# Around a Cysteine: A Nanobody on a Death Domain-Containing Protein

## The site and the starting design

The most distinctive feature of this site is a cysteine on a helix, with a phenylalanine to one side and an arginine to the other. Greasy and charged neighbours lie close together here, so a binder has to satisfy both. The target is a death domain-containing protein from *Paraburkholderia phenazinium*, and the sequence shown may be one domain of it. The binder is a nanobody. Structures and outcomes alike were computed; nothing here was measured in a laboratory.

Target sequence: MISRLSERENALEHINAICLRLFDIWCQRRSTTALTYLLHCWPLMDSRPATVRRLHKTLSELRRTHLETIDAETEQALFELADWTDEILQDAPLPDRSLPMANRELVHAISG

Starting design: EVQLVESGGGLVQAGGSLRLSCVASGITFSDTPRAWYRQPPGNERDWVATIHEDFIVYADSVKGRFTVSRDNAKNTLYLQMNSLEPEDTATYYCWDGEYSIWGQGTLVTVSS

Predicted structure:
Amino acid sequence: MISRLSERENALEHINAICLRLFDIWCQRRSTTALTYLLHCWPLMDSRPATVRRLHKTLSELRRTHLETIDAETEQALFELADWTDEILQDAPLPDRSLPMANRELVHAISG
Amino acid sequence: EVQLVESGGGLVQAGGSLRLSCVASGITFSDTPRAWYRQPPGNERDWVATIHEDFIVYADSVKGRFTVSRDNAKNTLYLQMNSLEPEDTATYYCWDGEYSIWGQGTLVTVSS
Repeated sequence: MISRLSERENALEHINAICLRLFDIWCQRRSTTALTYLLHCWPLMDSRPATVRRLHKTLSELRRTHLETIDAETEQALFELADWTDEILQDAPLPDRSLPMANRELVHAISG
Repeated sequence: EVQLVESGGGLVQAGGSLRLSCVASGITFSDTPRAWYRQPPGNERDWVATIHEDFIVYADSVKGRFTVSRDNAKNTLYLQMNSLEPEDTATYYCWDGEYSIWGQGTLVTVSS
């Protein structure tokens, strides 16, 4: 049986790892603009949905308004980040995902 | 086990100066990304400055007044704060980006 807390903890660990990867990349590139956006919303002070939404919103704004800070590598990282933030936000308003895959297959077919 | 301990906070008049210290312990590597954050009373935590290797980034509100430095031999991060303003009143936190840990904070109060 898969624990909802274990899934949430796993998603938060991935979010943190992706943000640390972005931090390293933008430090190496000396991108003051990208770092300013990231550092205003990361690290996360807690795992509440509002906190995770702020991270997603802030980095989406960076991507939209400062395309010069985004290349293929960082765009891939931001895409992966969005997937993991959806996992947390979906868990907050959506049914429990601790069940085996067979019981959840219809839900995942839509997100594709 | 990694720990960060801040010190050097206190009461100072506007226009004055303070130097904050953040001593790290339990680290097998001393060249990790580190940052200063601050939380003004009744407000959310704000990013102040980050150092990673030889790259330093400052928030616009402190640029030119605050200086970050690092002594890797002592595992200590410093924040030299000059020309302090009442708006600089906050609890100042040290953060390590490799281990994703915070210190307990040190209070700085700037009186007019």

Residues are numbered sequentially along each chain, not by an antibody scheme. The cysteine is target C27, flanked by F23 and R30. In the starting model, the nanobody's CDR2 covered this stretch: H52 lay against C27, F55 touched C27, R30 and L35, and D54 formed a salt bridge with R30. P33 of CDR1 and T50 of CDR2 rested on F23. Binder W47 packed on target T36, L39 and H40, while W95 and W102 reached the loop containing W42, P43 and M45.

## CDR1 and the tip of CDR2

The first design carried R34->M, in CDR1. It was predicted to match the running best, here the starting design, as a binder of the target. Neither R34 nor M34 held a steady contact with the target, though binder Y37 now packed on target P43. A side chain that does not touch the target probably has little direct say in binding. The starting design stayed in place.

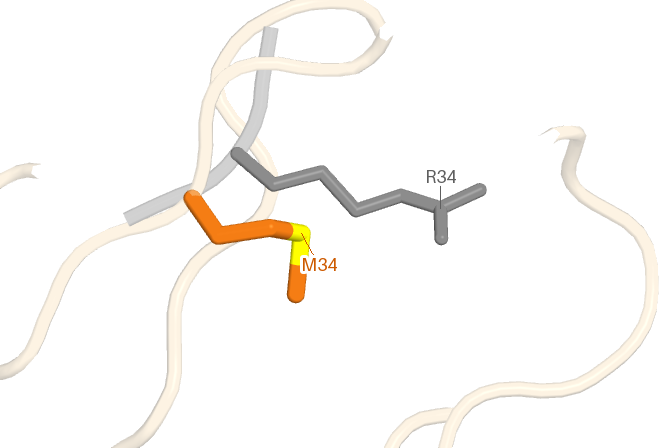
R34->M, with the old side chain in gray and the new one in orange; target residues are blue in these close-ups, but none is near enough to be drawn here. Only one of the repeated predictions is pictured each time, with dashes for its possible hydrogen bonds; the text goes by what most predictions agree on, which may be fewer bonds.

The next substitution was F55->W, in CDR2. Predicted affinity for the target was about unchanged. W55 kept the contacts of F55 with C27, R30 and L35 and added S31 and T32, while the binder shifted its pose and Y37 met P43. One large aromatic probably did much the same work as the other. The starting design remained the running best.

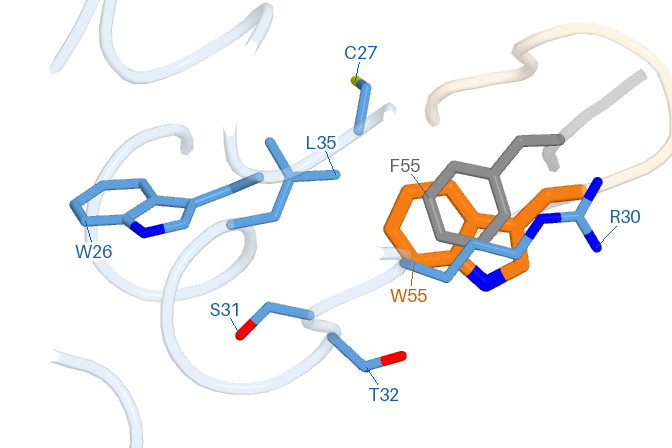
F55->W beside target residues W26, C27, R30, S31, T32 and L35.

With F55->M, the complex was predicted to form about as readily as before. M55 packed on R30 alone, giving up C27 and L35, but H52 now reached F23. That new contact may have offset the lost ones. The starting design was again kept.

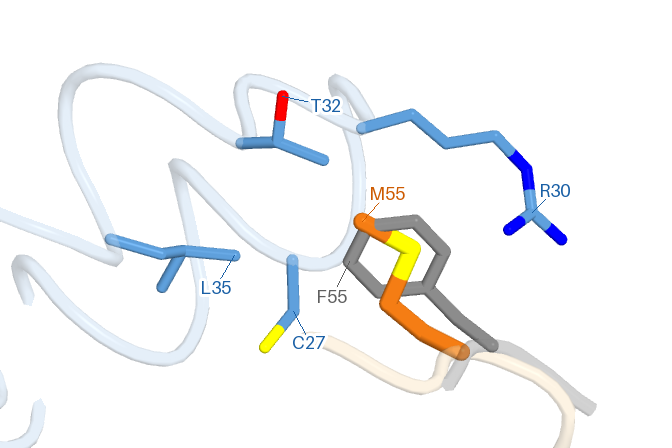
F55->M beside target residues C27, R30, T32 and L35.

The following design combined D54->T + F55->W. In the predictions, the pair appeared to compromise binding. W55 still covered C27, R30, T32 and L35, and Y37 gained P43 in a shifted pose, but T54 had no steady contact where D54 had bridged to R30. Since F55->W alone had matched this same running best, the loss of the acid is the likelier cause. The starting design was retained.

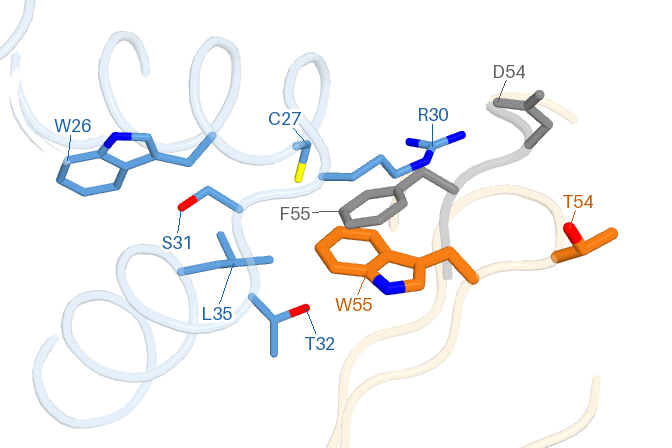
D54->T + F55->W beside target residues W26, C27, R30, S31, T32 and L35.

## The middle of CDR2

H52->K came next, and with it the running best was predicted to be outperformed as a binder of the target. H52 had packed on C27 only; K52 packed on both F23 and C27 and formed a salt bridge with D24. A long, positively charged side chain plausibly suits a spot where an acid sits beside greasy residues. The K52 design became the running best.

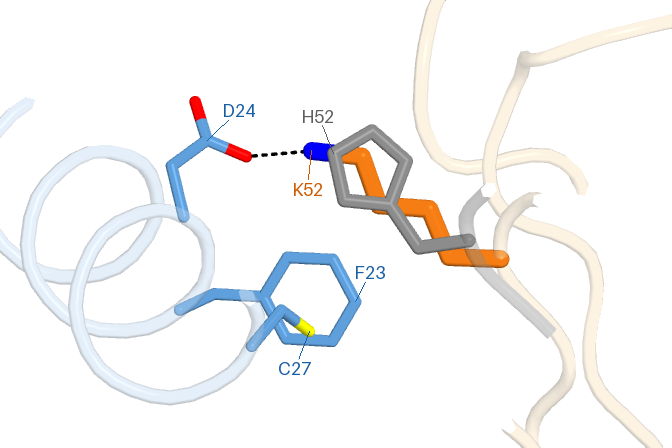
H52->K beside target residues F23, D24 and C27.

On that background, D54->T was tried alone. Predicted affinity was about unchanged. T54 only grazed R30, so the salt bridge was gone, and the contacts do not explain why its loss cost so little here. The K52 design, with D54, was carried forward.

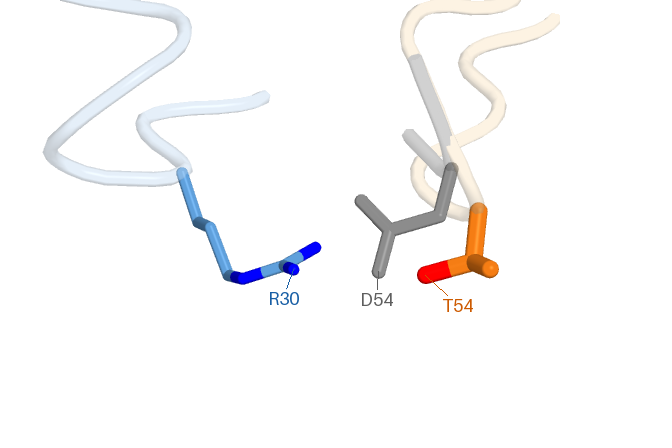
D54->T beside target residue R30.

With F55->I, the complex was expected to form about as readily. I55 kept C27 and R30 but let go of L35. A smaller hydrophobic side chain was apparently still adequate at this point. The running best did not change.

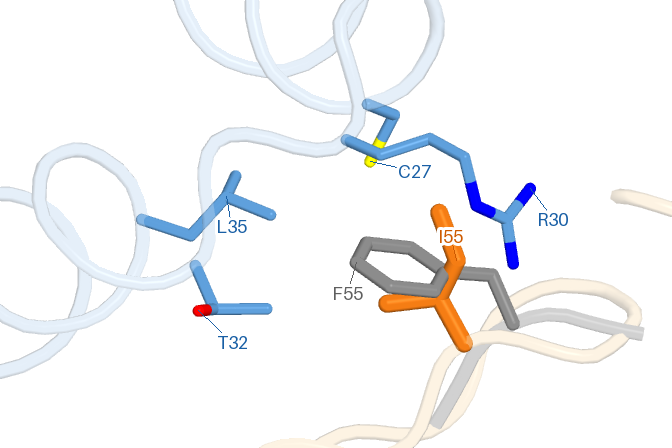
F55->I beside target residues C27, R30, T32 and L35.

K52->S then replaced the lysine with a short, uncharged residue. By prediction, this appeared to compromise binding severely. S52 merely brushed C27, losing F23 and the salt bridge with D24; a new contact between binder V57 and target T32 did not make up for it. Serine probably lacks both the reach and the charge that the spot rewards. K52 stayed.

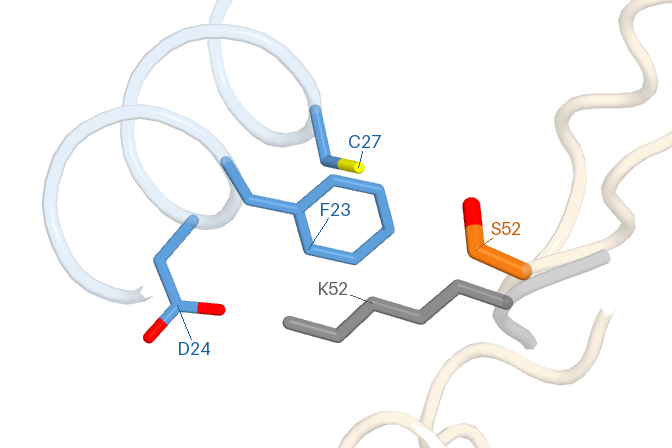
K52->S beside target residues F23, D24 and C27.

## CDR1 and CDR2 together

D31->N, in CDR1, produced a design predicted to match the running best as a binder of the target. Neither residue held a steady contact, so removing the negative charge probably had little to act on. The K52 design was kept.

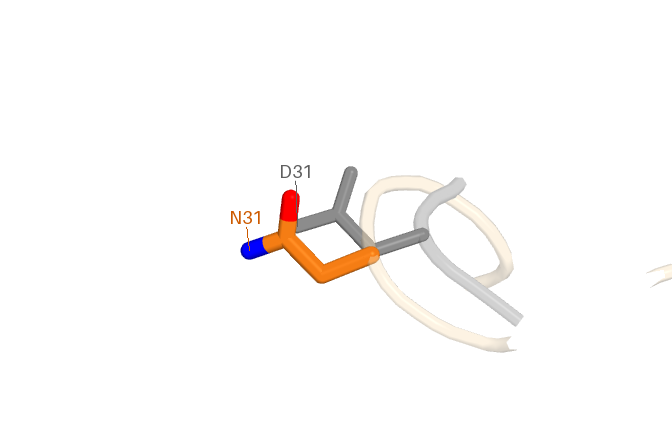
D31->N, with no target residue near enough to be drawn.

P33->K + D54->I changed both CDR loops at once. Predicted affinity for the target was greatly reduced. P33 had packed on F23 and D54 had paired with R30, but the model gave no dependable placement for the altered binder, so its new contacts cannot be read. Isoleucine cannot pair with R30, yet D54->T had lost that bridge at little cost, so this alone is a poor explanation. The two changes were not separated, and the running best stood.

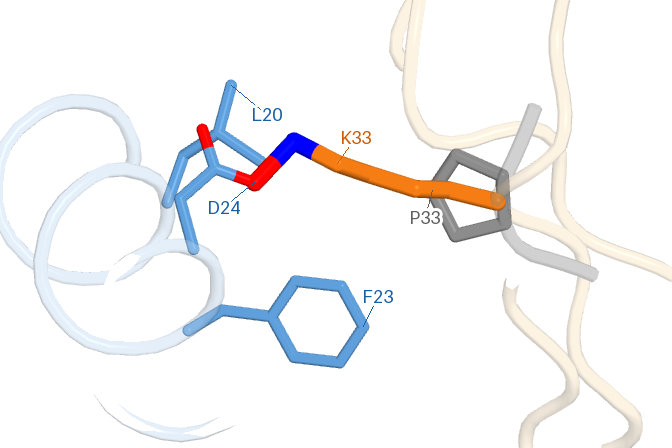
P33->K, from the paired design, beside target residues L20, F23 and D24.

P33->W + Y99->H paired CDR1 with CDR3. The complex was predicted to form more readily. P33 had touched only F23; W33 packed on L20, F23 and W42, although Y37 lost its hydrogen bond to the backbone of W42. Position 99 had no steady contact before or after. A broad aromatic probably suits this greasy corner, but the gain belongs to the pair, since neither change was tested alone. The design with W33, K52 and H99 became the running best.

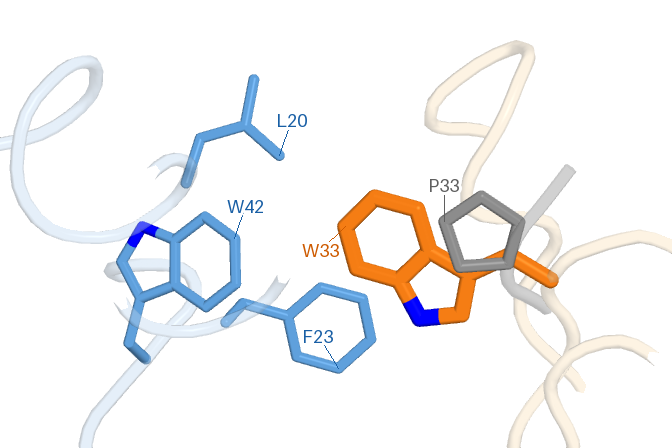
P33->W, from the paired design, beside target residues L20, F23 and W42.

T50->Y + D54->Y placed two tyrosines in CDR2. In the predictions, they appeared to compromise binding badly. T50 had packed on L39 and D54 had bridged to R30; no reliable pose emerged for the new design. Tyrosine is much bulkier than threonine and may have crowded the site, but the separate effects are unknown. The running best was unchanged.

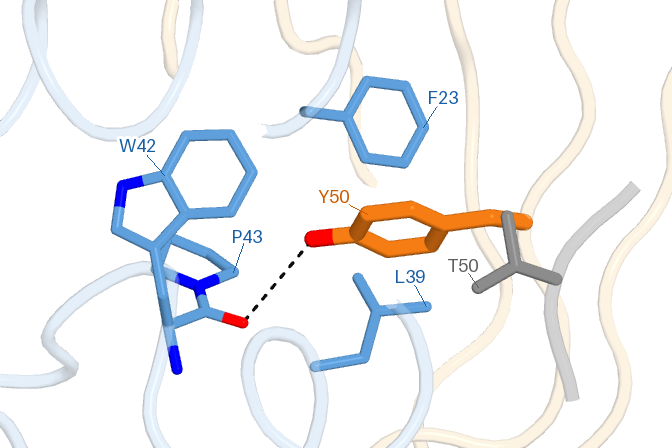
T50->Y, from the paired design, beside target residues F23, L39, W42 and P43.

W33->R + F55->E put a charge at each position. The running best was predicted to be the better binder of the target by a wide margin. R33 kept L20 and F23 and gained a salt bridge with D24, but lost W42. E55 bridged to R30 but gave up C27 and L35. The pose moved, and T50 lost L39. Charge pairs probably did not repay the lost hydrophobic contact, though the pair leaves each share open. W33 and F55 were kept.

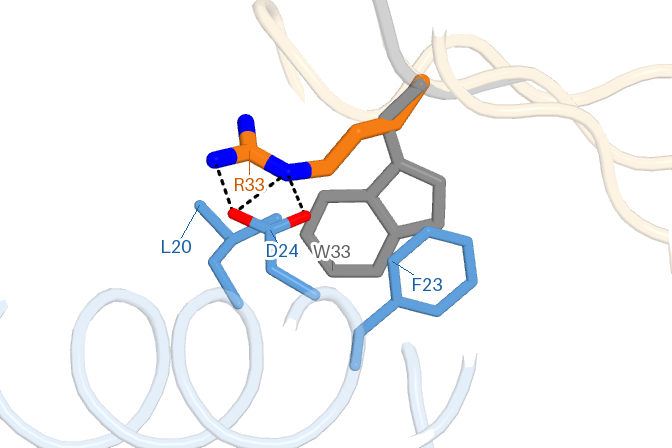
W33->R, with the old binder laid onto the new pose, beside target residues L20, F23 and D24.

## The ground between F23 and R30

K52->R + F55->D followed. Predicted affinity was greatly reduced. In the running best, K52 packed on F23 and C27, no longer bridging to D24. R52 restored that bridge and kept F23 but lost C27, while D55 barely reached C27 and dropped R30 and L35. Y37 and W95 gained contacts with the W42–P43 loop, without rescuing the design. A short, charged side chain at 55 probably covers this greasy ground poorly, but arginine's own effect was not isolated. The running best held.

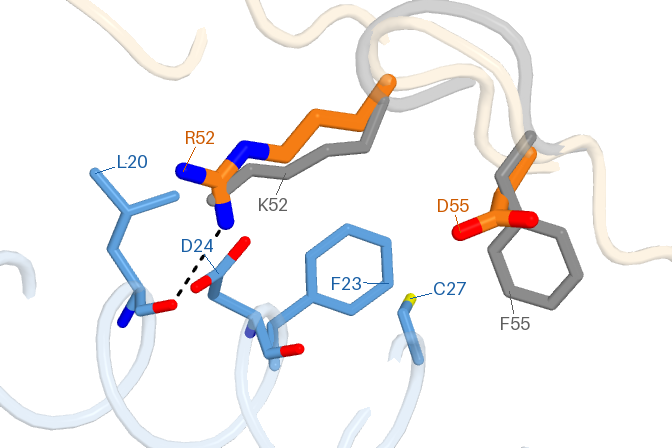
K52->R + F55->D, with the old binder laid onto the new pose, beside target residues L20, F23, D24 and C27.

With F55->L, the complex was predicted to form more readily. L55 packed on C27 and R30 but not on L35, which F55 had also touched. The contacts do not explain the gain: F55->I had made the same exchange without one, though before W33 and H99 were present. The L55 design became the running best.

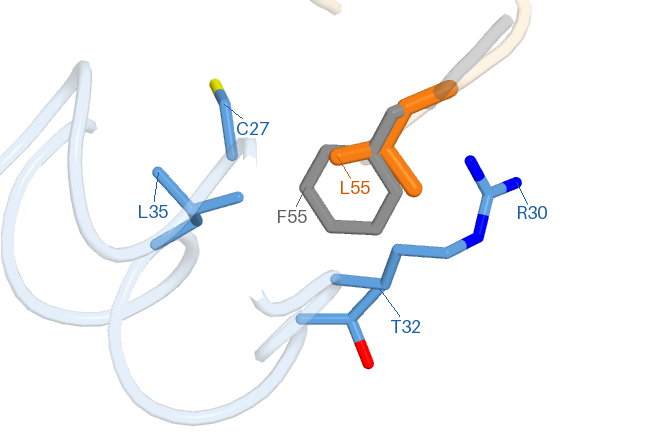
F55->L, with the old binder laid onto the new pose, beside target residues C27, R30, T32 and L35.

L55->N kept a side chain of similar size but made it polar. By prediction, it appeared to compromise binding severely. N55 only skimmed C27 and R30; K52 lost C27 and V57 lost T36. Y37 and R45 gained contacts with the target's loop, to no evident benefit. Polarity is the likely fault, since an amide sits less comfortably than leucine against greasy neighbours. L55 was retained.

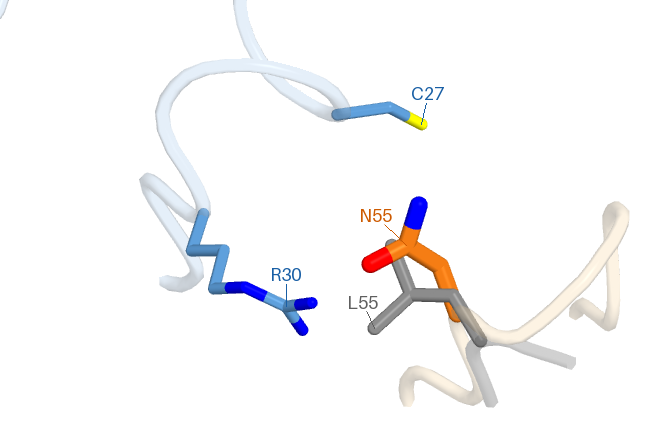
L55->N, with the old binder laid onto the new pose, beside target residues C27 and R30.

## The CDR3 edge

A59->S + G97->F joined a small change in CDR2 to a large one in CDR3. The running best was predicted to be the better binder of the target. S59, like A59, just grazed H40. F97 gained P43, but the pose shifted, W33 lost W42 and L55 lost R30. The bulky new ring may have disturbed contacts elsewhere, though the two changes were not separated. The L55 design stayed in place.

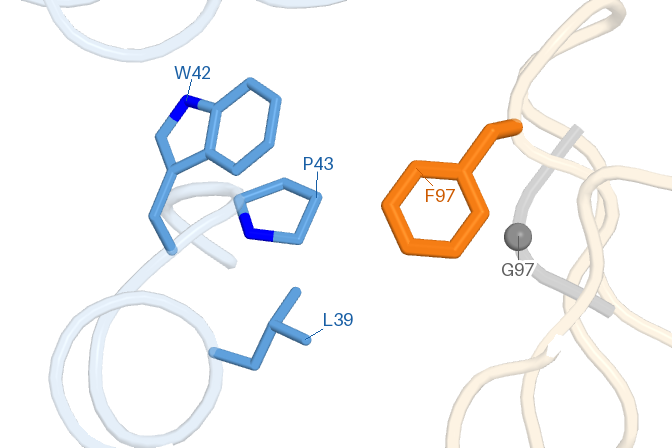
G97->F, from the paired design, beside target residues L39, W42 and P43.

## The final complex

The overall best was therefore the design with P33->W, H52->K, F55->L and Y99->H, predicted to bind far better than the starting design.

Final design: EVQLVESGGGLVQAGGSLRLSCVASGITFSDTWRAWYRQPPGNERDWVATIKEDLIVYADSVKGRFTVSRDNAKNTLYLQMNSLEPEDTATYYCWDGEHSIWGQGTLVTVSS

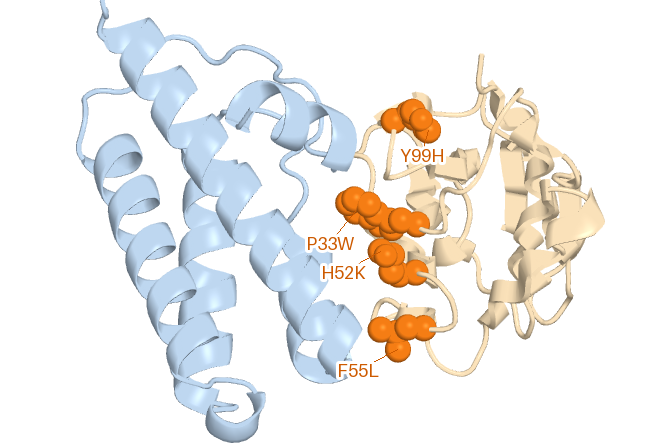
The whole final complex, with the target in pale blue, the binder in pale orange and the side chains that differ from the start as orange spheres.

## What this target wants from a binder

The predictions favor a hydrophobic CDR2 tip. At 55, leucine served best; phenylalanine, tryptophan, methionine and isoleucine were serviceable on earlier backgrounds. Asparagine was strongly disfavored, as were the acids, though those came only in pairs.

At 52, they favor lysine, which reaches F23 and C27 and can pair with D24. Histidine was weaker and serine much weaker; arginine was never tested alone.

At 33, they favor tryptophan against L20, F23 and W42, with the caution that it arrived with Y99->H. Lysine and arginine fared badly there, each alongside another change.

An acid at 54 is the prudent choice opposite R30. Threonine was tolerated alone with K52 but not alongside W55 on the starting background, and isoleucine and tyrosine appeared only in failing pairs. Small residues at 50 and 97 also look safer than bulky aromatics, again on paired evidence. Positions 31 and 34 seem lenient. Framework residues Y37, W47 and W102 complete the modelled interface, but were never varied, so their importance remains an inference.